# Side-chain swaps in an antibody Fv against a DUF1476 protein

A lone tryptophan marks the site considered here on the DUF1476 domain-containing protein from Methylobacteriaceae. It belongs to a surface of helices and loops that mixes nonpolar side chains with charged ones.

Target sequence: MTTTFDERERAAERRFVQEEEARFHARNRRNRLLATWACERMRLTGTAAEGYVMSFAEGAVVTNDETLIARLQSDLKAAGIEATVDRLRTEMTRCAALAQAERRVEVALDQGTFV

Starting antibody Fv: VH: EVQLVESGGGLVQPGGSLRLSCAASGFTFSYYPMNWVRQAPGKGLEWVGEIINKSLNYTTHYAESVKGRFTISRDDSKNSLYLQMNSLKTEDTAVYYCARMVMELLDNVRLSYGLDPWGQGTTVTVSS VL: DIVMTQTPLSLSVTPGQPASISCKSSQSLVDKLGNKLLNWVLQKPGQSPQRLIYEVSKRDSGVPDRFSGSGSGTDFTLKISRVEAEDVGVYYCMQNVKGITFGQGTKLEIK

Predicted complex (target, then binder):
């Protein structure tokens, strides 16, 4: 027999899973934005740009942010561009903010709320 | 120590050909666009052309004064930059420098650009 | 074609006195992304050129702070607050908006 306590517990579990999925998707979107930004600096276009974004995003799933910054720095250097860790971390933060803003608009449109 | 060393200069007659080399050391050559710049005796610096790195498919660009006569190439496996000069004219008499293009990220959008370092130069004399 | 015009073409300065070199471009040296594509290059007697200042005002590593660059759009200035004997040579401004073009050079000498 279901109790009010059991209903609350199931709701908390659903919310936890939804929040984990949202964090995962937001981080993935951040990383794709960051890789796209890097392509623009490296002047990669077309298939080369798509390949870089895919490779960067796939590698990022299993790596921490410090390692991603180091990879990004190395990739830019391979294209002849010197960049400090601090500048790359600043861009990552900007991409995170953009990914969050995109999600708010997406949620508002799904709920029929005027933006 | 980052170094560029040019070679292959010499005396050549008008209409002749000459190939210059630039040997790079102390940095990862394949990462950087490379340039040729020349200086006629007693004159200022004149850009000859550039070759971009692998990420932009080694695209080349030339000053109008040499377009069609000069060809820039590179061999990243040998850390070497080349300048093939054909149909040489007396106006091509100069010291020829190779120089590395360096870029630095200044903020989320802007890049700085500059030639650093320069080689010691090699002298080409085009004379009857 | 971007023309770079330097003045003066020759400058003779007493040690310890200031020097100022003007460089004017025929077009803006600020690109669509806001990059300021003006460099200063120094060629000391008997030596290869070397980068001195990039991005209008940023000194290269090892360049003394008595060197300063300024300017905007099409008008640029290199200043040496107190000229020293080691500063002799030819100073070139350089644009990288469309290919590369150098100014004519300014020869700095000590009186």

Antibody residues are labelled heavy or light and numbered sequentially along each chain. All structures and effects described here come from computation, and none has been confirmed by experiment.

In the starting model, CDR-H3 runs along the target's G80 to A83 loop. Heavy M103 and L105 form backbone hydrogen bonds with target E82, and heavy L105 also rests against target W37, A83 and R87. CDR-H1 lies beside target K77 and A78, while CDR-H2 reaches target A79 and R43.

1. Heavy I52→E, in CDR-H2, is expected to help. The isoleucine has no steady partner, whereas the glutamate forms a salt bridge with target R43. Pairing these opposite charges appears to outweigh the loss of a hydrogen bond between heavy Y32 and target E82. This variant becomes the best design so far.

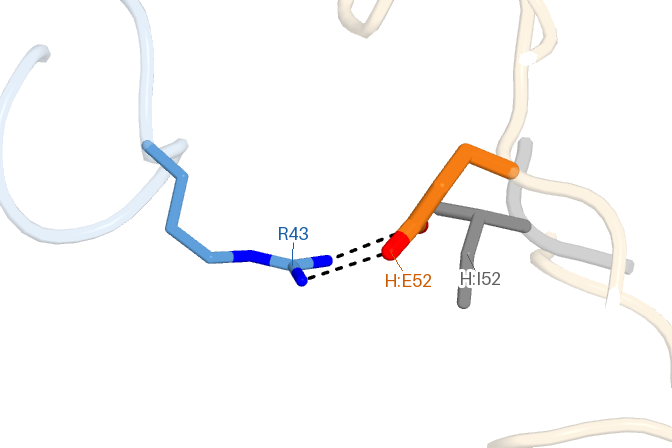
Heavy I52→E beside target R43, with the old side chain gray, the new one orange and the target blue. Only one of the repeated predictions is pictured each time, with dashes for its possible hydrogen bonds; the description keeps to bonds found in a majority of the models.

2. Heavy S55→V + M103→I is expected to help as well. In CDR-H2, serine only grazes target L44 and A79, while valine settles against both, a plausible match of nonpolar surfaces. In CDR-H3, isoleucine keeps methionine's contact with target I81 and backbone bond to E82 but lets go of G80. Neither swap can be credited alone, and both join heavy E52 in the best design so far.

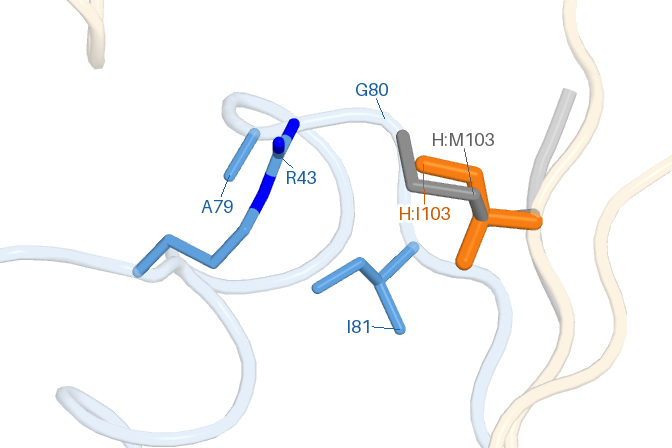
Heavy M103→I with target R43, A79, G80 and I81.

3. Heavy E52→G + V55→I is expected to hurt badly. Isoleucine meets target L44 and A79 much as valine does, but glycine cannot form the salt bridge to target R43, and heavy L56 loses that arginine too. Releasing R43 is the likelier cause, although the swaps are not tested separately. Neither is kept.

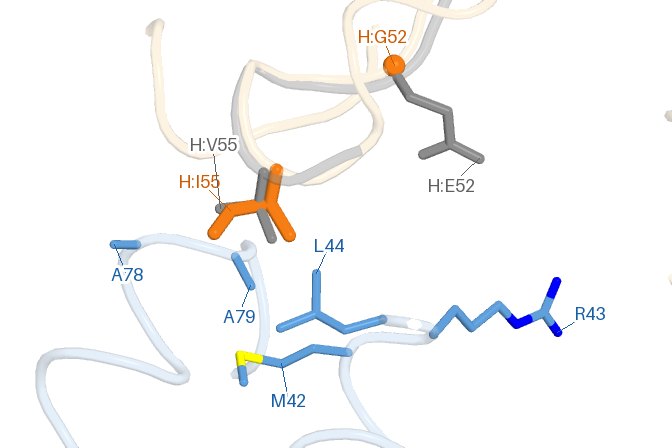
Heavy E52→G + V55→I near target R43, L44 and A79.

4. The pair heavy Y31→N + E104→D is expected to hurt greatly. Beforehand, the CDR-H1 tyrosine lies against target K77 and A78 and shares a backbone hydrogen bond with G80, while the CDR-H3 glutamate only skims target E82 and R87. Both replacements are shorter, but the variant cannot be placed reliably on the target, so no new contacts explain the loss.

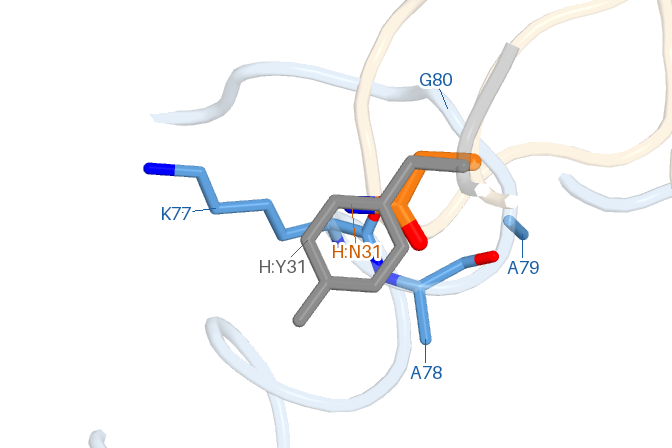
Heavy Y31→N, laid onto the earlier design's pose, with target K77 through G80.

5. Combining heavy Y31→H + Y113→R is expected to hurt severely. Histidine offers a smaller, more polar ring to target K77 and A78. Heavy Y113, in CDR-H3, sits at the fringe of target R43, so an arginine there could bring like charges together. That remains conjecture, because the modelled complex is uncertain.

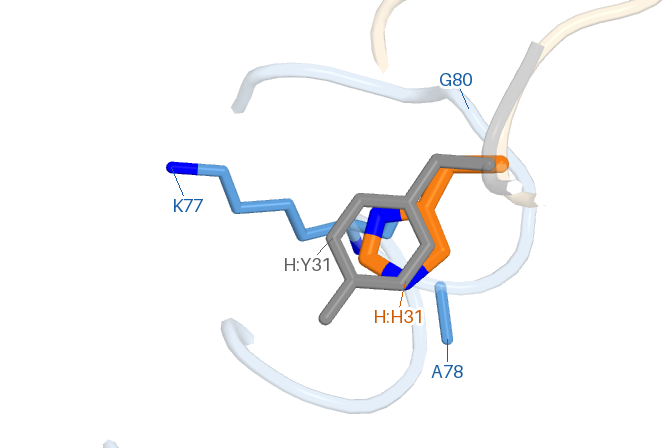
Heavy Y31→H, overlaid on the earlier pose, beside target K77, A78 and G80.

6. Heavy I103→F + light L33→N is expected to hurt by a wide margin. A rigid phenyl ring may crowd the spot where isoleucine meets target I81 and pairs its backbone with E82. In CDR-L1, the leucine being replaced makes only glancing contact with target E40 and R41. No dependable arrangement emerges to show which swap matters.

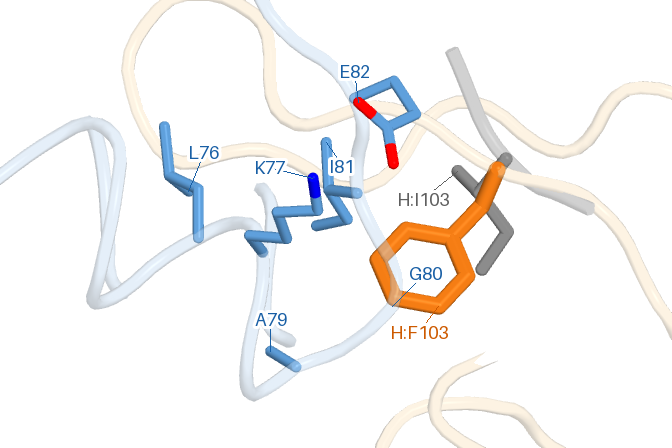
Heavy I103→F, set on the earlier pose, near target G80, I81 and E82.

7. Together, heavy L56→F + L111→M are expected to hurt substantially. Phenylalanine still lies against target R43, while methionine, in CDR-H3, contacts target I81 where leucine contacted R41. Heavy I103 loses target I81, heavy V55 loses target L44, and heavy Y31 loses its backbone bond to target G80. New contacts from heavy E104 and N108 apparently do not make up for this widespread disturbance.

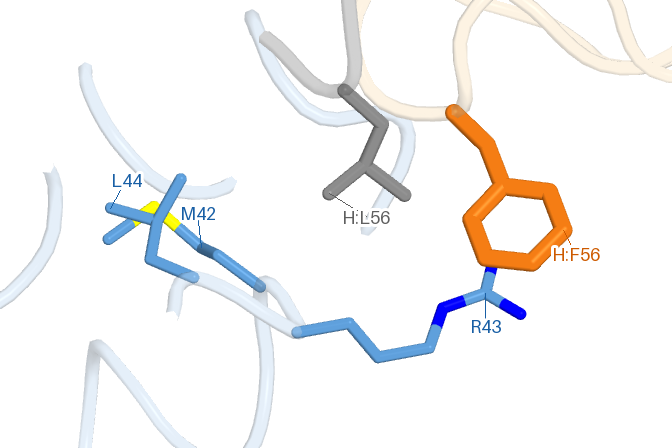
Heavy L56→F with target M42, R43 and L44.

8. Heavy I103→M + L111→T is expected to hurt sharply. The model finds no trustworthy placement for this variant. Methionine at heavy 103 is compatible with the starting interface, so suspicion falls on threonine, which is shorter and more polar than the leucine beside target R41. An effect of the combination cannot be excluded.

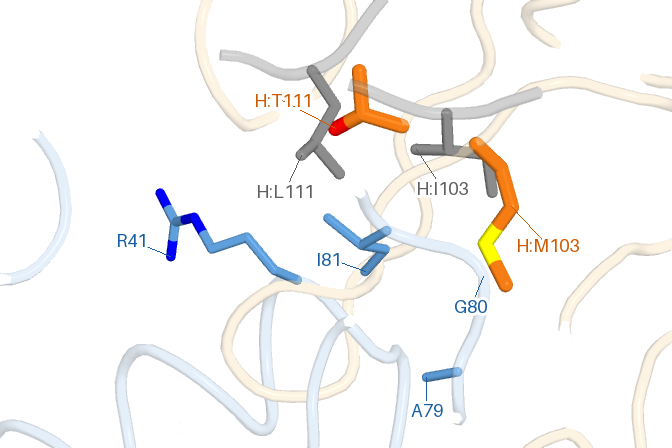
Heavy I103→M + L111→T, superimposed on the earlier pose, with target R41, G80 and I81.

9. The single swap heavy N53→F is expected to hurt greatly. This CDR-H2 asparagine sits against target A79 and hydrogen-bonds to the backbone of A78 and A79. With phenylalanine, the predicted complex becomes unreliable. A small amide suits exposed peptide groups, whereas the ring cannot offer the same bonds and probably needs more room than is available.

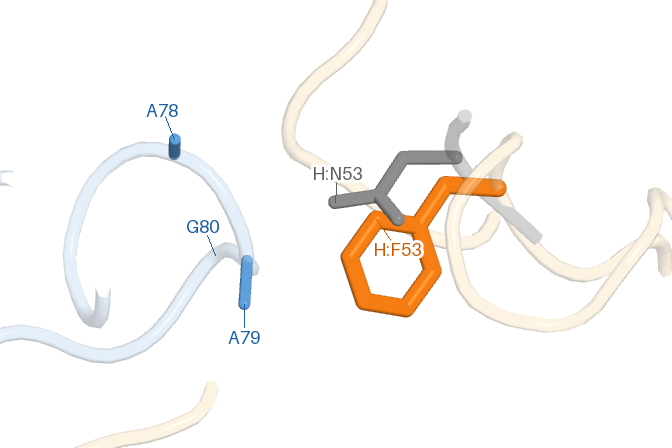
Heavy N53→F beside target A78, A79 and G80.

10. Heavy V55→Y + L56→V is expected to hurt badly. Tyrosine retains target L44 and A79 and reaches M42 as well, but the shorter valine at heavy 56 no longer holds target R43. Losing leucine's cover of the arginine may be the cost, or the tyrosine may fit awkwardly. Touching more of the target at one position does not guarantee a better design.

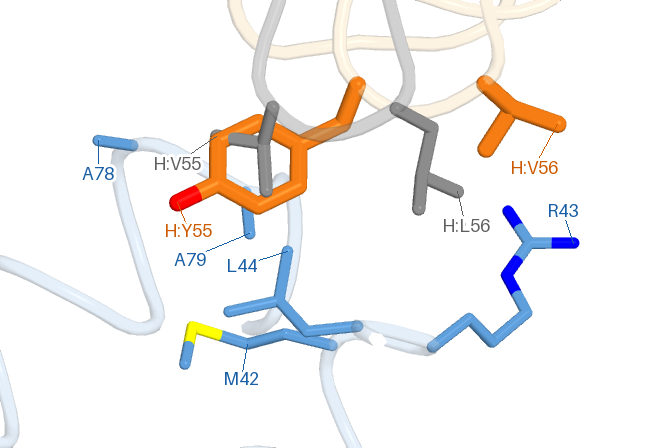
Heavy V55→Y + L56→V with target M42, R43, L44 and A79.

11. Introducing heavy I103→K + E104→H is expected to hurt severely. Lysine preserves the contact with target I81 and the backbone bond to E82, and histidine meets target E82 more fully than glutamate does. However, lysine also puts a positive charge near target R43. Repulsion is a reasonable explanation, though the histidine may contribute.

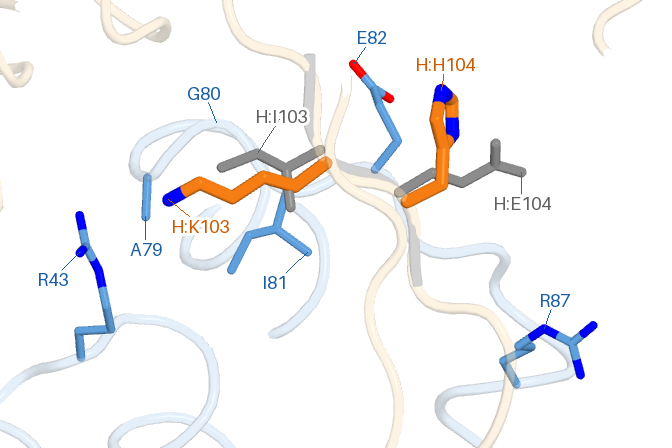
Heavy I103→K + E104→H near target R43, I81, E82 and R87.

12. Heavy Y31→Q + L111→F is expected to hurt a great deal. A flexible amide replaces the ring beside target K77 and A78, and a bulky ring replaces the leucine beside target R41. The resulting structure is too uncertain to assign blame from its contacts.

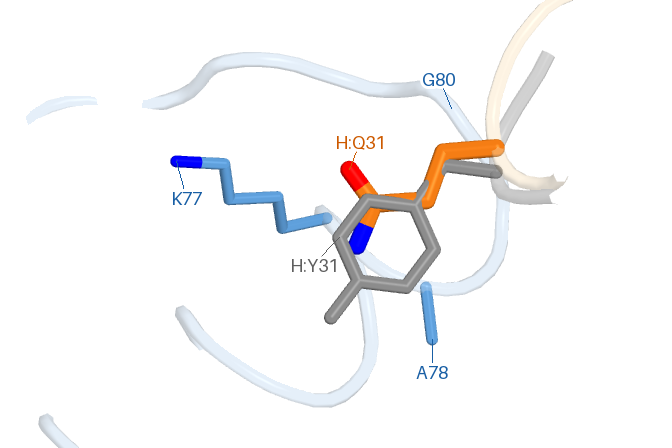
Heavy Y31→Q with target K77, A78 and G80.

13. The pair heavy V55→K + L105→W is expected to hurt greatly. Lysine brings charge to the nonpolar patch at target L44 and A79, and tryptophan adds bulk where leucine fits among target W37, A83 and R87. Either could explain why no credible complex is predicted. Variant 2 remains the best design so far.

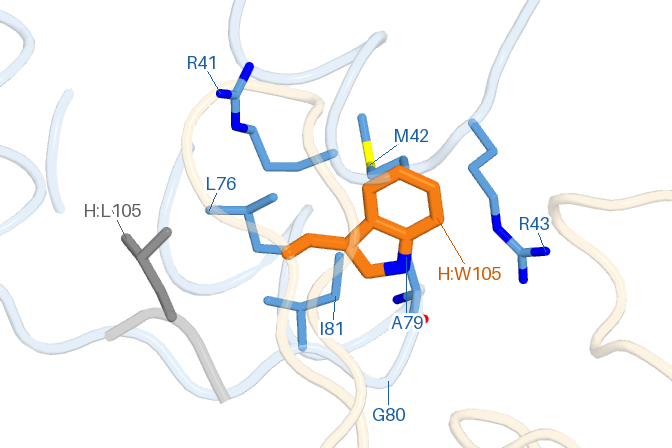
Heavy L105→W, laid onto the earlier pose, with target residues including R41, L76 and I81.

14. Heavy Y31→Q + V109→G is expected to help. Glutamine keeps the contact with target K77 and the backbone bond to G80, giving up A78. In CDR-H3, glycine loses valine's backbone bond to target R41 and only brushes R87. The backbone bond to target R87 passes from heavy L106 to D107, and light L33 gains contact with target E40, while heavy N53 loses its bond to target A79 and heavy V55 leaves target L44. Glycine's flexibility may let the loop resettle, but these mixed changes do not clearly explain the gain. Both swaps are carried forward. Because glutamine is tolerated here, heavy F111 becomes the likelier problem in variant 12.

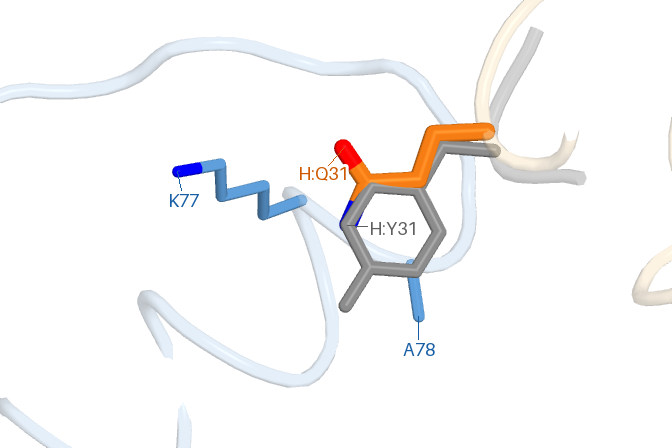
Heavy Y31→Q beside target K77 and A78.

15. On its own, heavy L105→W is expected to hurt severely. Leucine nestles among target W37, A83 and R87 while its backbone bonds to E82, and with tryptophan the Fv has no well-defined position. The large indole probably cannot fit without disturbing that backbone pairing. This swap may also be enough to account for variant 13.

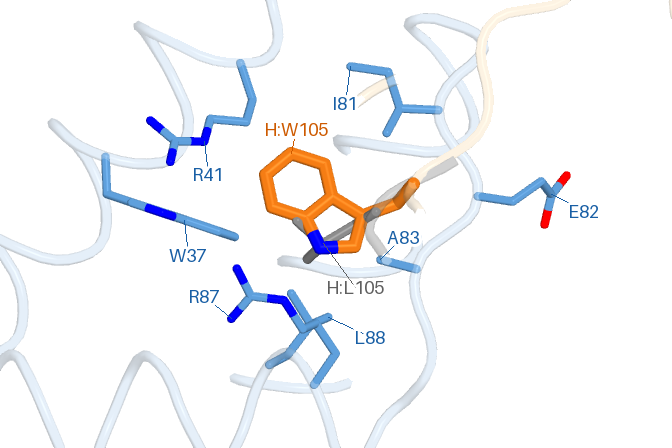
Heavy L105→W among target W37, E82, A83 and R87.

16. Heavy E52→K + L105→F is expected to hurt badly. Lysine reverses the charge that pairs with target R43, and phenylalanine places a ring in the leucine's niche by target W37. Repulsion and crowding would both agree with earlier variants, but the predicted geometry is too doubtful to separate them.

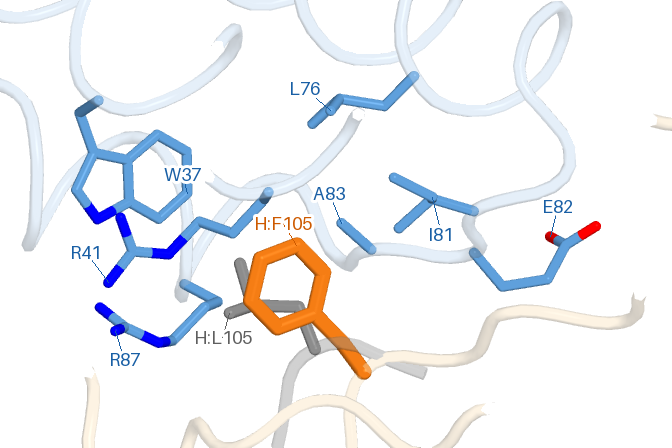
Heavy L105→F with target W37, E82, A83 and R87.

The best design overall is variant 14, which carries heavy Y31→Q + I52→E + S55→V + M103→I + V109→G. Together these swaps are expected to help greatly relative to the start, and the interface is modelled with confidence.

Final sequence: VH: EVQLVESGGGLVQPGGSLRLSCAASGFTFSQYPMNWVRQAPGKGLEWVGEIENKVLNYTTHYAESVKGRFTISRDDSKNSLYLQMNSLKTEDTAVYYCARMVIELLDNGRLSYGLDPWGQGTTVTVSS VL: DIVMTQTPLSLSVTPGQPASISCKSSQSLVDKLGNKLLNWVLQKPGQSPQRLIYEVSKRDSGVPDRFSGSGSGTDFTLKISRVEAEDVGVYYCMQNVKGITFGQGTKLEIK

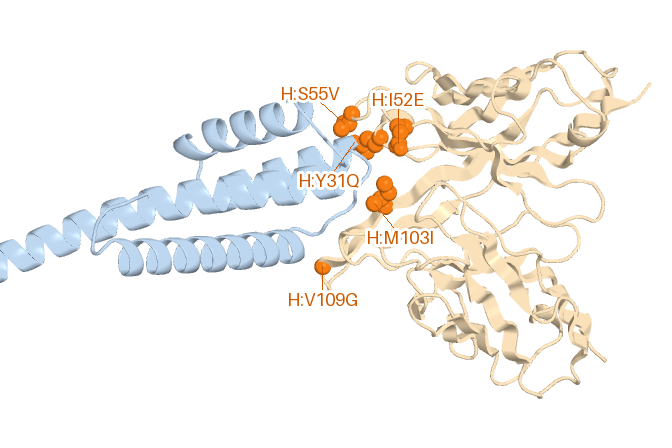
The whole final complex, with the target pale blue, the binder pale orange and the side chains that differ from the start as orange spheres.

The predictions favor a binder that follows the backbone of the target from A78 to E82. Heavy I103 and L105 pair their backbones with target E82, and their aliphatic side chains cover target I81 and the niche beside W37. Heavy N53 supplies a small hydrogen-bonding amide, and heavy 31 bonds to target G80 through its backbone, as either tyrosine or glutamine. Around this core, the favored choices are glutamate at heavy 52 and leucine at heavy 56 for target R43, a compact valine at heavy 55 for target A79, and leucine at heavy 111 for target R41. Glycine at heavy 109 is favored in company with heavy Q31.

The clearest things to avoid are phenylalanine at heavy 53 and tryptophan at heavy 105, each disfavored on its own. With less certainty, since the evidence comes from paired swaps, the predictions also argue against positive charge near target R43, aromatic bulk at heavy 55 or 103, and replacing the leucines at heavy 56 and 111.